A tyrosine on a helix near the C terminus marked this site on a DNA methyltransferase from Bacillales. Arginines and an isoleucine lay close by, while a helix near the N terminus contributed several glutamates and a leucine. The binder was a nanobody. Every complex described here was modelled, and every binding outcome was predicted from those models rather than measured.

The target sequence, possibly a single domain of the protein, was: MDEELRESILGALEQVIDPELGIDIVNLGLVYDLDLDDSGKCTVTMTLTAMGCPLAGVIVDQVQTALRDLPEVKETEVNIVWNPPWSKDRLSRYAKIALGIS

The starting nanobody was: EVQLVESGGGLVQAGGSLRLSCAASGFTVRHNIMGWYRQAPGKQRVVVASINSQGGTAYPDSVKGRFTISRDNAKNTVYLQMNSLKPEDTAVYYCAKEDPLDPDTIHWGQGTQVTVSS

Predicted complex (target, then binder):
């Protein structure tokens, strides 16, 4: 996957807002990895801030919706993982300021 | 190759304004988290403005209402408008790009000096 396409995918994922925190999943540091294979299958490896979150299905649906407008992405798989566990250290500087965390 | 080139620094009187520019190459500013940091002599480098790919902006209280980050996607350039400058704003200002998958990795420009005289 070329770097410009990778950046476009990450930019699209910034449309996916965590409904409890009001910050997108990229700035929350929830996206761990992206892969796009030769068939156009994008695999988004990500976590959630709490195990067993009832909103997992909503976030998965929003990820798939966000990427459907990218012509290079024919199919999206969302892989929810719990290791490594998420921590505040993964927040972007934008997210830290927006949430009032120093 | 990610490159960030800051310009627009200089000497300005207190109460004055400056506009800093950051010309970016090797990536697209539109799709990335961009920021401005500053480092005063003997102090740590601290963030003063951030802009996300959706155009959302965030500022620490020390500069909120006085500093504005913006971007021109056609020019691949990020700006910092600094108004109502104070002597304590004197610092080297750096443009920065965060890696969305690794927030500990920050790409820095060379910096531009801003000096605010009383």
């Amino acid at each position: 996957m070329d770097e410009e396409l990778r950046e476009s995918i990450l930019g699209a994922l910034e449309q996916v807002i965590d409904p409890e925190l009001g910050i997108d999943i990229v700035n929350l540091g929830l996206v761990y990895d992206l892969d796009l294979d030769d068939s156009g299958k994008c695999t988004v490896t990500m976590t959630l801030t709490a195990m067993g979150c009832p909103l997992a299905g909503v976030i998965v649906d929003q990820v798939q919706t966000a990427l459907r407008d990218l012509p290079e992405v024919k199919e999206t798989e969302v892989n929810i993982v719990w290791n490594p566990p998420w921590s505040k250290d993964r927040l972007s500087r934008y997210a830290k300021i927006a949430l009032g965390i120093s | 190759e990610v490159q960030l080139v800051e310009s627009g620094g200089g000497l300005v009187q207190a109460g004055g304004s400056l506009r800093l520019s950051c010309a970016a190459s090797g990536f697209t500013v539109r799709h990335n988290i961009m920021g401005w940091y500053r480092q005063a002599p003997g102090k740590q480098r601290v963030v003063v403005a951030s802009i996300n790919s959706q155009g959302g902006t965030a500022y620490p209280d020390s500069v909120k209402g006085r500093f504005t980050i913006s971007r021109d996607n056609a020019k691949n350039t990020v700006y910092l408008q600094m108004n109502s400058l104070k002597p304590e704003d004197t610092a080297v200002y750096y443009c920065a790009k965060e890696d969305p998958l690794d927030p500990d990795t920050i790409h820095w420009g060379q910096g531009t000096q801003v000096t605010v005289s009383s």

In the starting model, the binder's CDR1 lay against target E7 and S8, and its CDR2 spanned target E14 and the tyrosine, Y94. CDR3 reached both the nonpolar target residues L10 and V31 and the stretch around R93. Each trial was made from the running best and compared with it.

The first trial concerned I106L, in CDR3, and predicted binding improved. The isoleucine had only grazed target R93, and the leucine found no lasting partner. Elsewhere, the backbone hydrogen bond from binder T28 to target E7 disappeared. These contacts did not explain the gain, but I106L was carried forward as the running best.

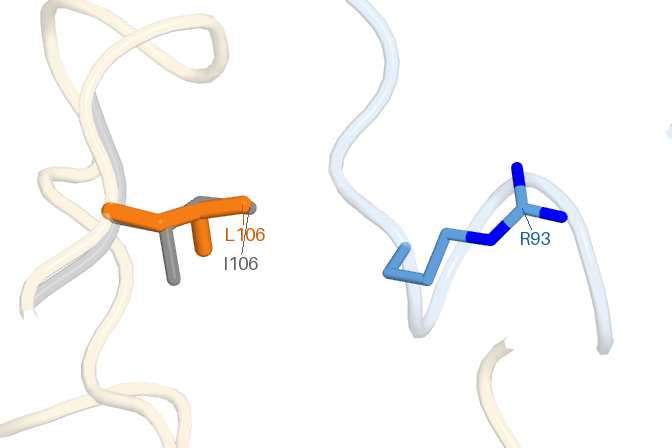
I106L is shown beside target R93, with the old side chain in gray, the new one in orange and the target in blue. Each close-up shows one of several predicted models, with close polar atoms joined by dashes; the discussion ignores those that don't recur across predictions.

When the binder acquired E98D in CDR3, the complex was predicted to be far less stable. The glutamate had rested against target S92 and R93 while hydrogen-bonding to the backbone of R93. Aspartate kept the charge and the hydrogen bond but, being one methylene shorter, lost the packing. Reach therefore appeared to matter here, and the mutation was dropped.

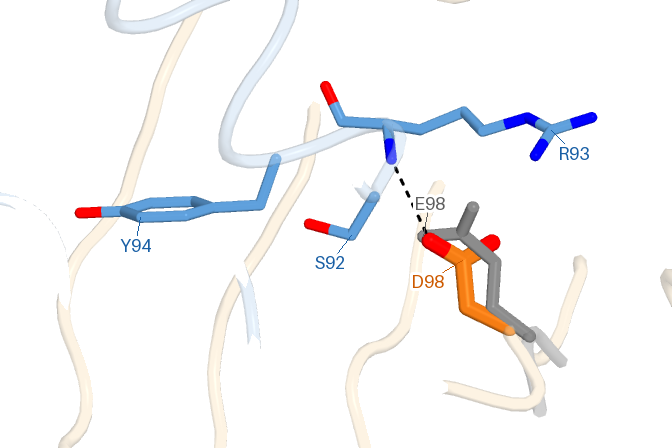
E98D is shown with target S92, R93 and Y94.

For E98S, computed binding to the target was much lower. Serine, short and uncharged, held neither the packing against target S92 and R93 nor the backbone hydrogen bond. A small polar group probably could not span the gap that glutamate crossed, and binder E98 stayed.

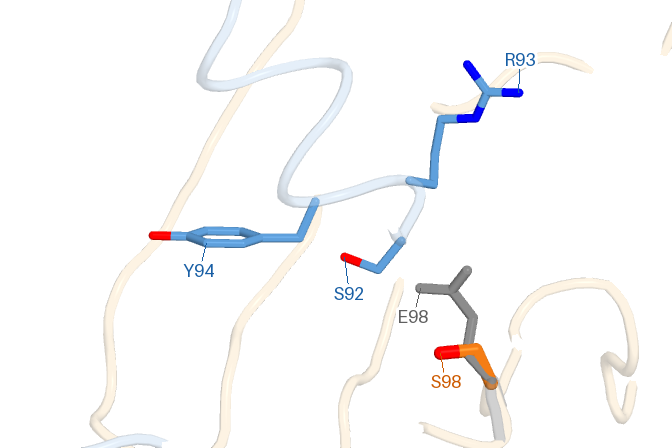
E98S is drawn beside target S92, R93 and Y94.

What L101F produced, further along CDR3, was weaker predicted binding. The leucine had fitted against target R6, L10 and V31. Phenylalanine kept the latter two and spread onto target Y32, D33 and L34, but it left R6, which also lost its salt bridge to binder D99. The ring may have gained its wider footprint by displacing the loop. Leucine was retained.

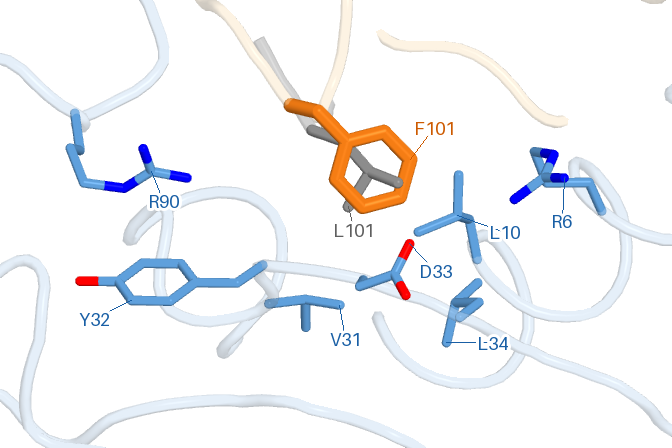
L101F is shown among target R6, L10, V31, Y32, D33 and L34.

With P100F, at the adjacent CDR3 position, the modelled association deteriorated sharply. Phenylalanine touched target L10 and V26, just as proline had, and the losses fell on its neighbours. Binder D99 gave up its salt bridge to target R6, and binder L101 came away from target R6 and L10. Proline's compact, restrained ring plausibly held the loop in shape, and it stayed.

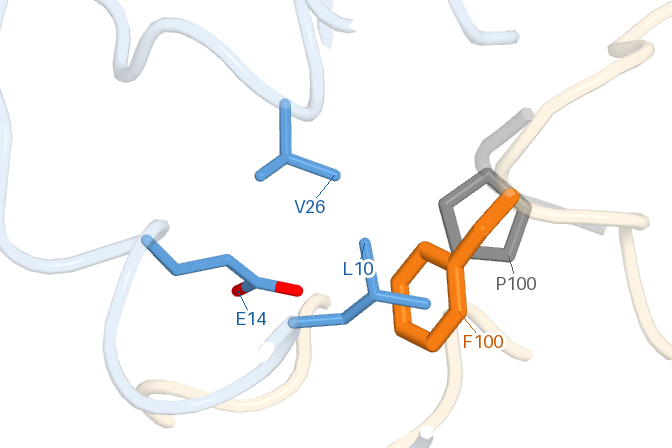
P100F is shown with target L10, E14 and V26.

The next trial paired F27S in CDR1 with D104R in CDR3, and predicted binding worsened. The phenylalanine had scarcely reached target E7, whereas the serine hydrogen-bonded to it, as did binder T28. The aspartate had made no persistent contact, and the arginine replacing it lay against target D89 but near the like charge of target R90. Repulsion, or the loss of an aromatic support for CDR1, might have outweighed the new bonds. The two effects could not be separated, and neither mutation was kept.

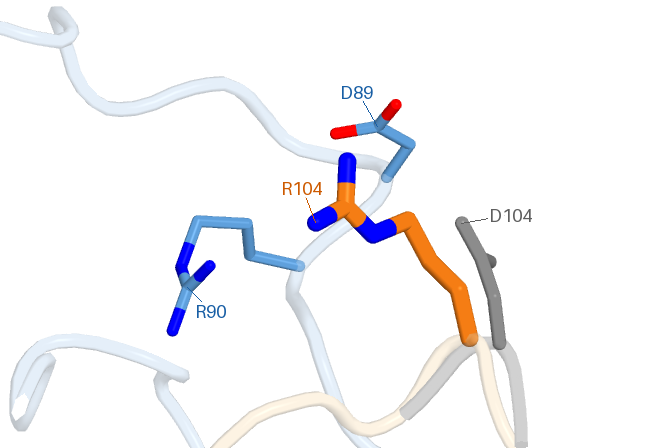
D104R is drawn beside target D89 and R90.

Once the binder carried P100L, the complex was expected to be less stable. Leucine preserved the contacts with target L10 and V26, yet target R6 again parted from binder D99 and L101. The penalty was milder than with phenylalanine, but both results suggested that hydrophobicity alone could not replace proline's geometry. The running best was unchanged.

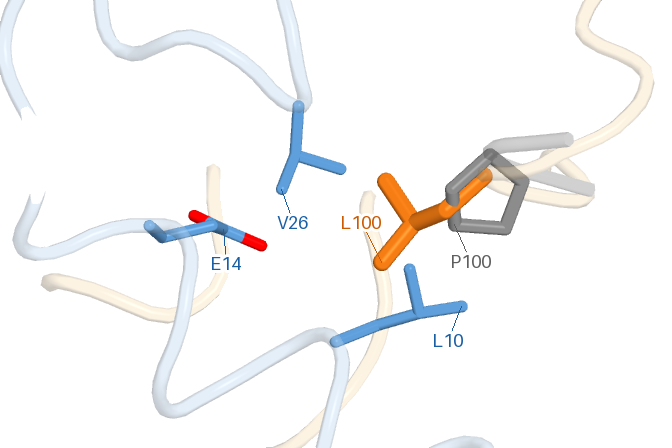
P100L is shown with target L10, E14 and V26.

For L101D, predicted binding was far lower. The variant could not be placed on the target with confidence, so its contacts were unknown. A carboxylate is costly to strip of water and would probably have been ill suited to target L10 and V31, where the leucine had sat, even with target R6 nearby. It was set aside.

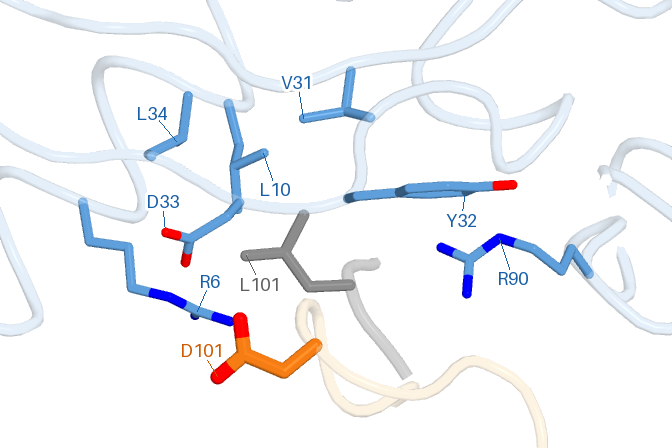
L101D is laid onto the earlier design's pose, near target R6, L10 and V31.

What L101S produced was much weaker binding in the model. Serine made a hydrogen bond to target R6 but surrendered all of the leucine's packing against target R6, L10 and V31. The polar link apparently did not repay the loss of nonpolar cover, and the mutation was not kept.

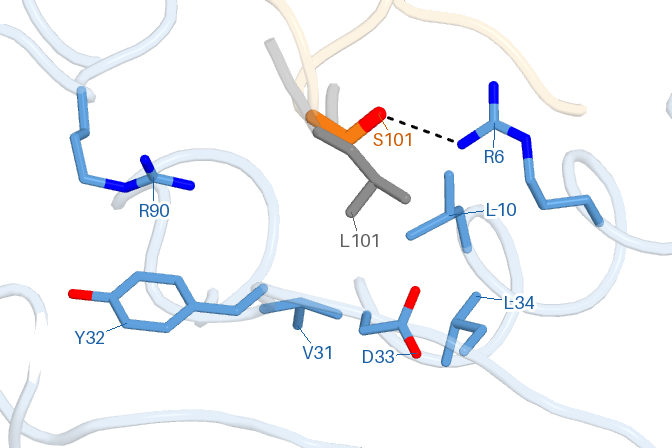
L101S is drawn with target R6, L10, V31 and their neighbours.

With L101Y, the predicted association deteriorated greatly. Tyrosine retained all the leucine's partners and added target Y32 and D33, but the salt bridge from binder D99 to target R6 broke, as it had with phenylalanine. Aromatic bulk seemed to unsettle this loop, and partial burial of the hydroxyl may have added to the cost. Leucine remained in the running best.

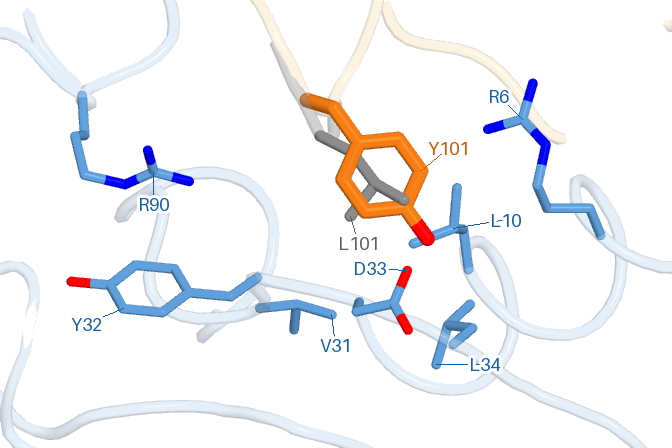
L101Y is shown among target R6, L10, V31, Y32 and D33.

It was Q54D, in CDR2, that came next, and computed binding worsened. Glutamine had hydrogen-bonded to the backbone of target G11 and leaned on target E14. Aspartate exchanged these contacts for a backbone hydrogen bond to E14, bringing its own negative charge close to that glutamate. Binder I33 also left target N27. Charge repulsion was a likely cause of the decline, and glutamine was retained.

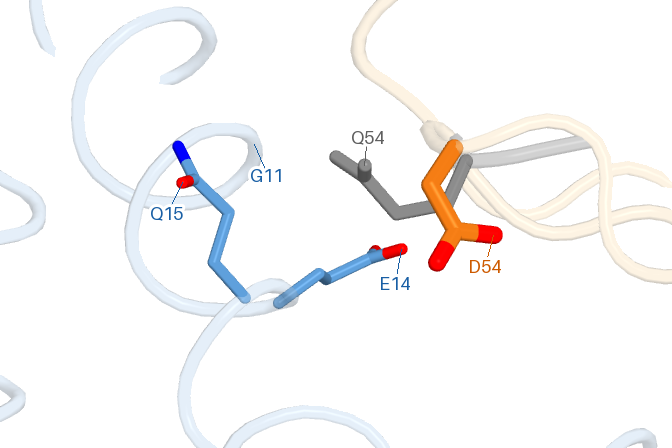
Q54D is shown with target G11, E14 and Q15.

When the binder took on S53T, also in CDR2, the modelled complex became less stable. Threonine kept both the backbone and side-chain hydrogen bonds to target E14 and added packing against it, while binder I33 lost touch with target N27. The extra methyl group may have nudged the loops, although the contacts gave no firm explanation. Serine stayed.

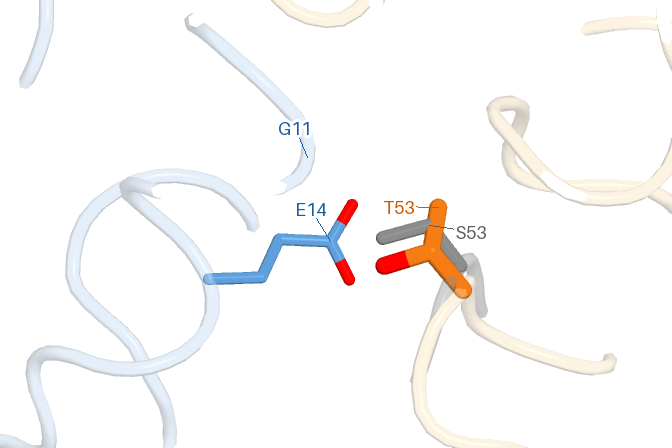
S53T is drawn beside target G11 and E14.

For T28K and I33L together, both in CDR1, predicted binding was higher. The threonine had only brushed target E7, whereas the longer lysine lay against target E4, an acidic partner suited to its charge. At binder position 33, contact moved from target N27 to Y94, whose ring offered a nonpolar surface for leucine. Binder S53 gained a hydrogen bond to the backbone of target G11, although binder P100, L101 and P103 lost packing against target L10, R6 and R90, respectively. Neither mutation could be credited alone, and both entered the running best.

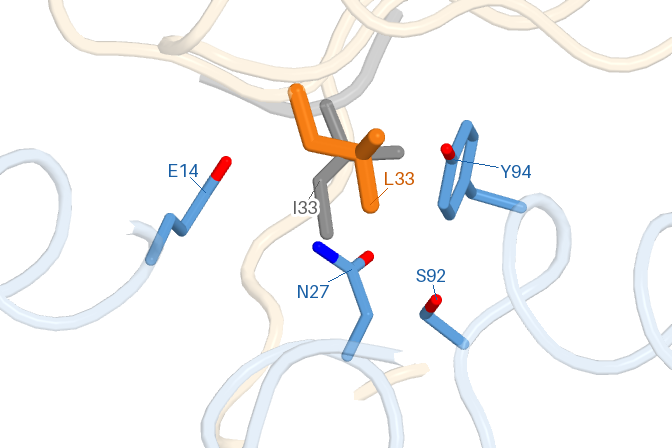
I33L is shown among target E14, N27, S92 and Y94.

What L33Q produced in this new background was far weaker predicted binding. Glutamine hydrogen-bonded to target E14 and N27 but abandoned target Y94, and binder E98 slipped off target S92. Hydrogen bonds at an interface largely replace bonds to water, so these probably returned less than the lost packing had provided. Leucine was kept.

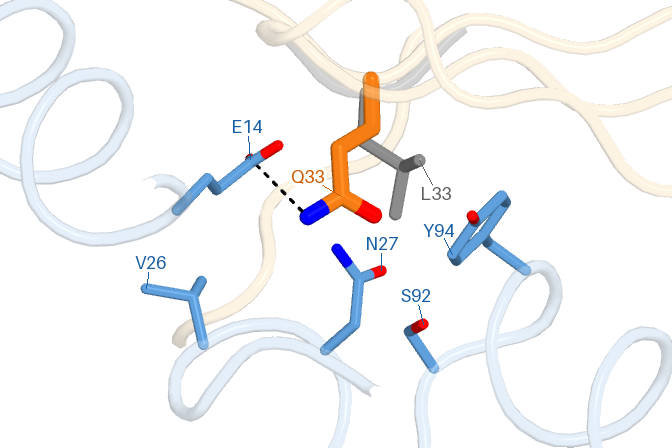
L33Q is drawn with target E14, V26, N27, S92 and Y94.

With K97Y, at the base of CDR3, the computed association deteriorated severely. The lysine had formed a salt bridge with target E7, and tyrosine found no stable contact in its place. Binder L101 regained target R6, while binder S53 lost its bond to target G11. The result pointed to the value of a positive charge facing this acidic helix, and lysine stayed.

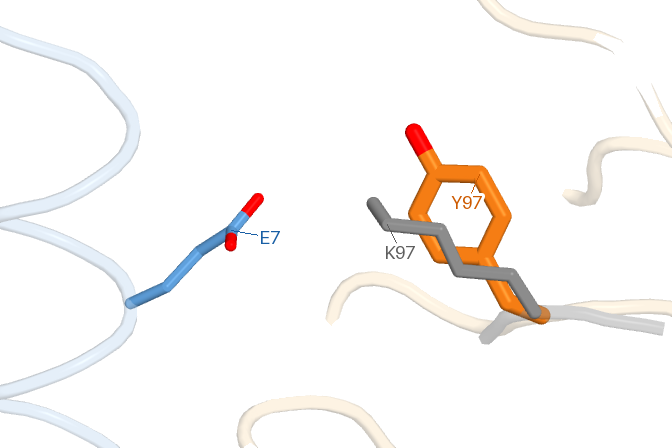
K97Y is shown beside target E7.

The following trial concerned L101T, and predicted binding roughly held. Threonine still lay against target L10, though it no longer reached target V31, and binder E98 lost its packing against target S92. Its methyl group may have supplied the nonpolar contact that serine lacked, although serine had been tried in an earlier background. With no clear gain, the running best kept leucine.

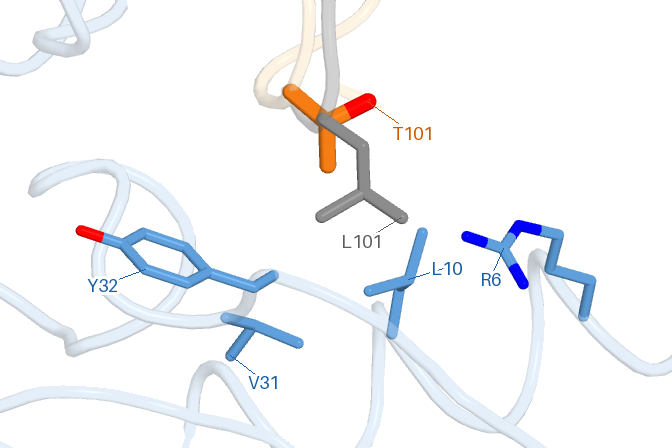
L101T is shown with target R6, L10, V31 and Y32.

When the binder acquired L33V and E98D together, the complex was predicted to be less stable. Valine merely skimmed target E14, N27 and Y94, where leucine had rested on the tyrosine. Aspartate kept the salt bridge to target R93 that glutamate made in this background, but lost the packing and the backbone hydrogen bond. Binder D99 also came near the like charge of target E3. Both shortened side chains seemed to lack reach, though their shares of the loss were uncertain, and neither was adopted.

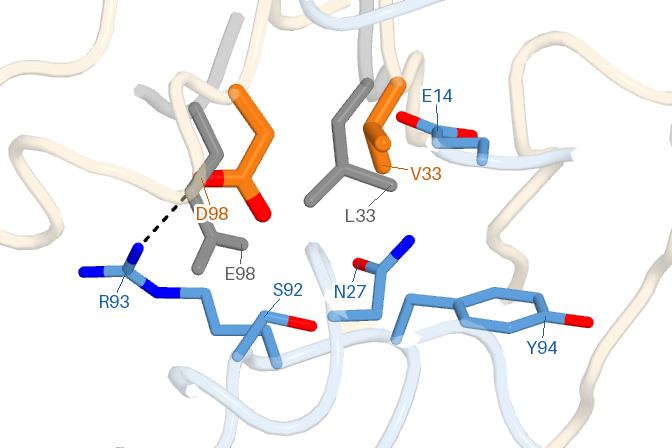
L33V and E98D are drawn with target E14, N27, S92, R93 and Y94.

For N52S in CDR2 combined with P103L in CDR3, modelled binding was lower. Serine stayed against target Y94 but traded the asparagine's hydrogen bond with it for one to target E14. Binder Q54 gained a backbone bond to that glutamate, and binder S53 lost its bond to target G11. Leucine met target R90, while the proline's backbone hydrogen bond to target R93 vanished. Either mutation could have been responsible, and both were dropped.

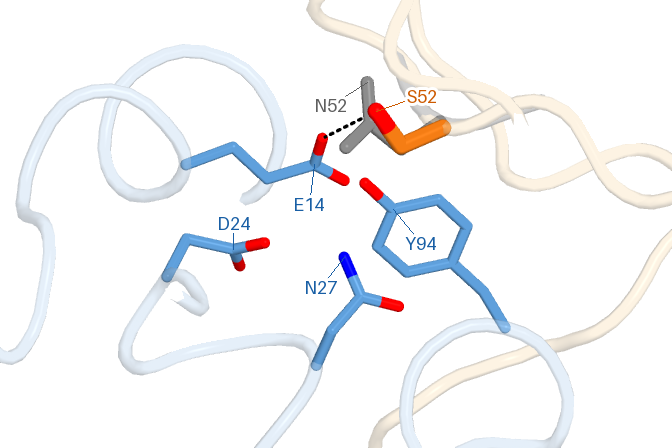
N52S is shown among target E14, D24, N27 and Y94.

What N52T produced was tighter predicted binding. Like serine, threonine lay against target Y94 and redirected its hydrogen bond to target E14, to which binder Q54 again added a backbone bond. In exchange, binder L33 left target Y94, and binder S53 lost its side-chain bonds to target G11 and E14. A branched residue bearing both a hydroxyl and a methyl group may have suited the space between acid and ring, although the contacts alone did not establish why the exchange paid. N52T joined the running best.

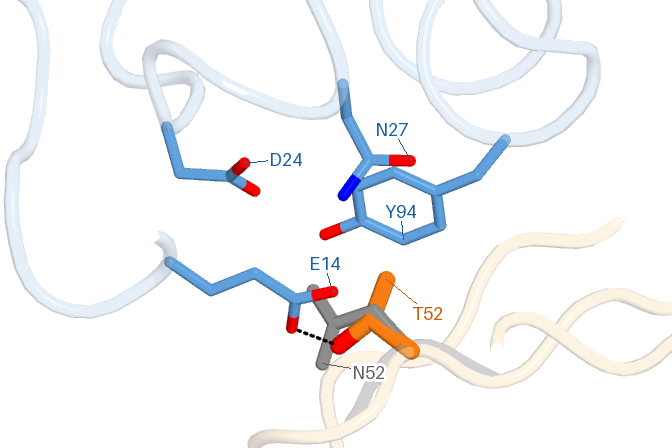
N52T is drawn with target E14, D24, N27 and Y94.

The best design overall thus carried T28K, I33L, N52T and I106L, and was predicted to bind far better than the start. Its interface was modelled with confidence and included a salt bridge from binder K28 to target E4.

Its sequence was: EVQLVESGGGLVQAGGSLRLSCAASGFKVRHNLMGWYRQAPGKQRVVVASITSQGGTAYPDSVKGRFTISRDNAKNTVYLQMNSLKPEDTAVYYCAKEDPLDPDTLHWGQGTQVTVSS

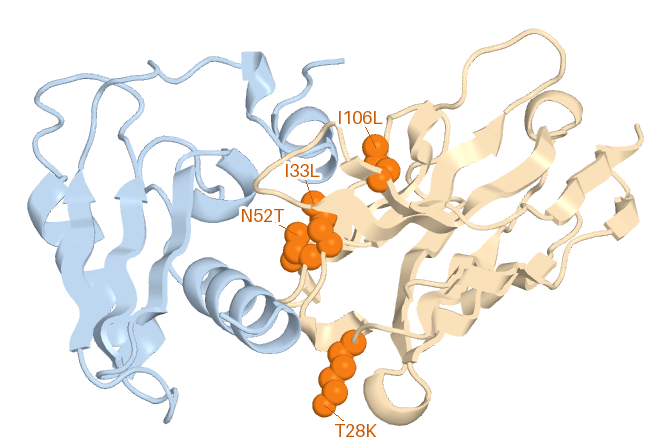
The whole final complex is shown with the target in pale blue, the binder in pale orange and the side chains that differ from the start as orange spheres.

The predictions favored a binder that matched the charges of the target's N-terminal helix, with K97 facing target E7, D99 facing target R6 and, less certainly, K28 facing target E4. Around target E14 they favored neutral hydrogen-bonding residues, namely binder T52, S53 and Q54. Binder position 33 fared best with leucine, while binder V47, S50, A58 and P60 covered the target's Y94 and I97 surface without being varied. In CDR3, the preference was for glutamate's full reach at 98, proline at 100, and a compact branched side chain at 101, leucine or threonine, against target L10. The features to avoid were an acid at binder 54 or 101, a shortened side chain at 98, glutamine at 33, serine at 101, and aromatic bulk at 97, 100 or 101, even where the replacement offered new contacts.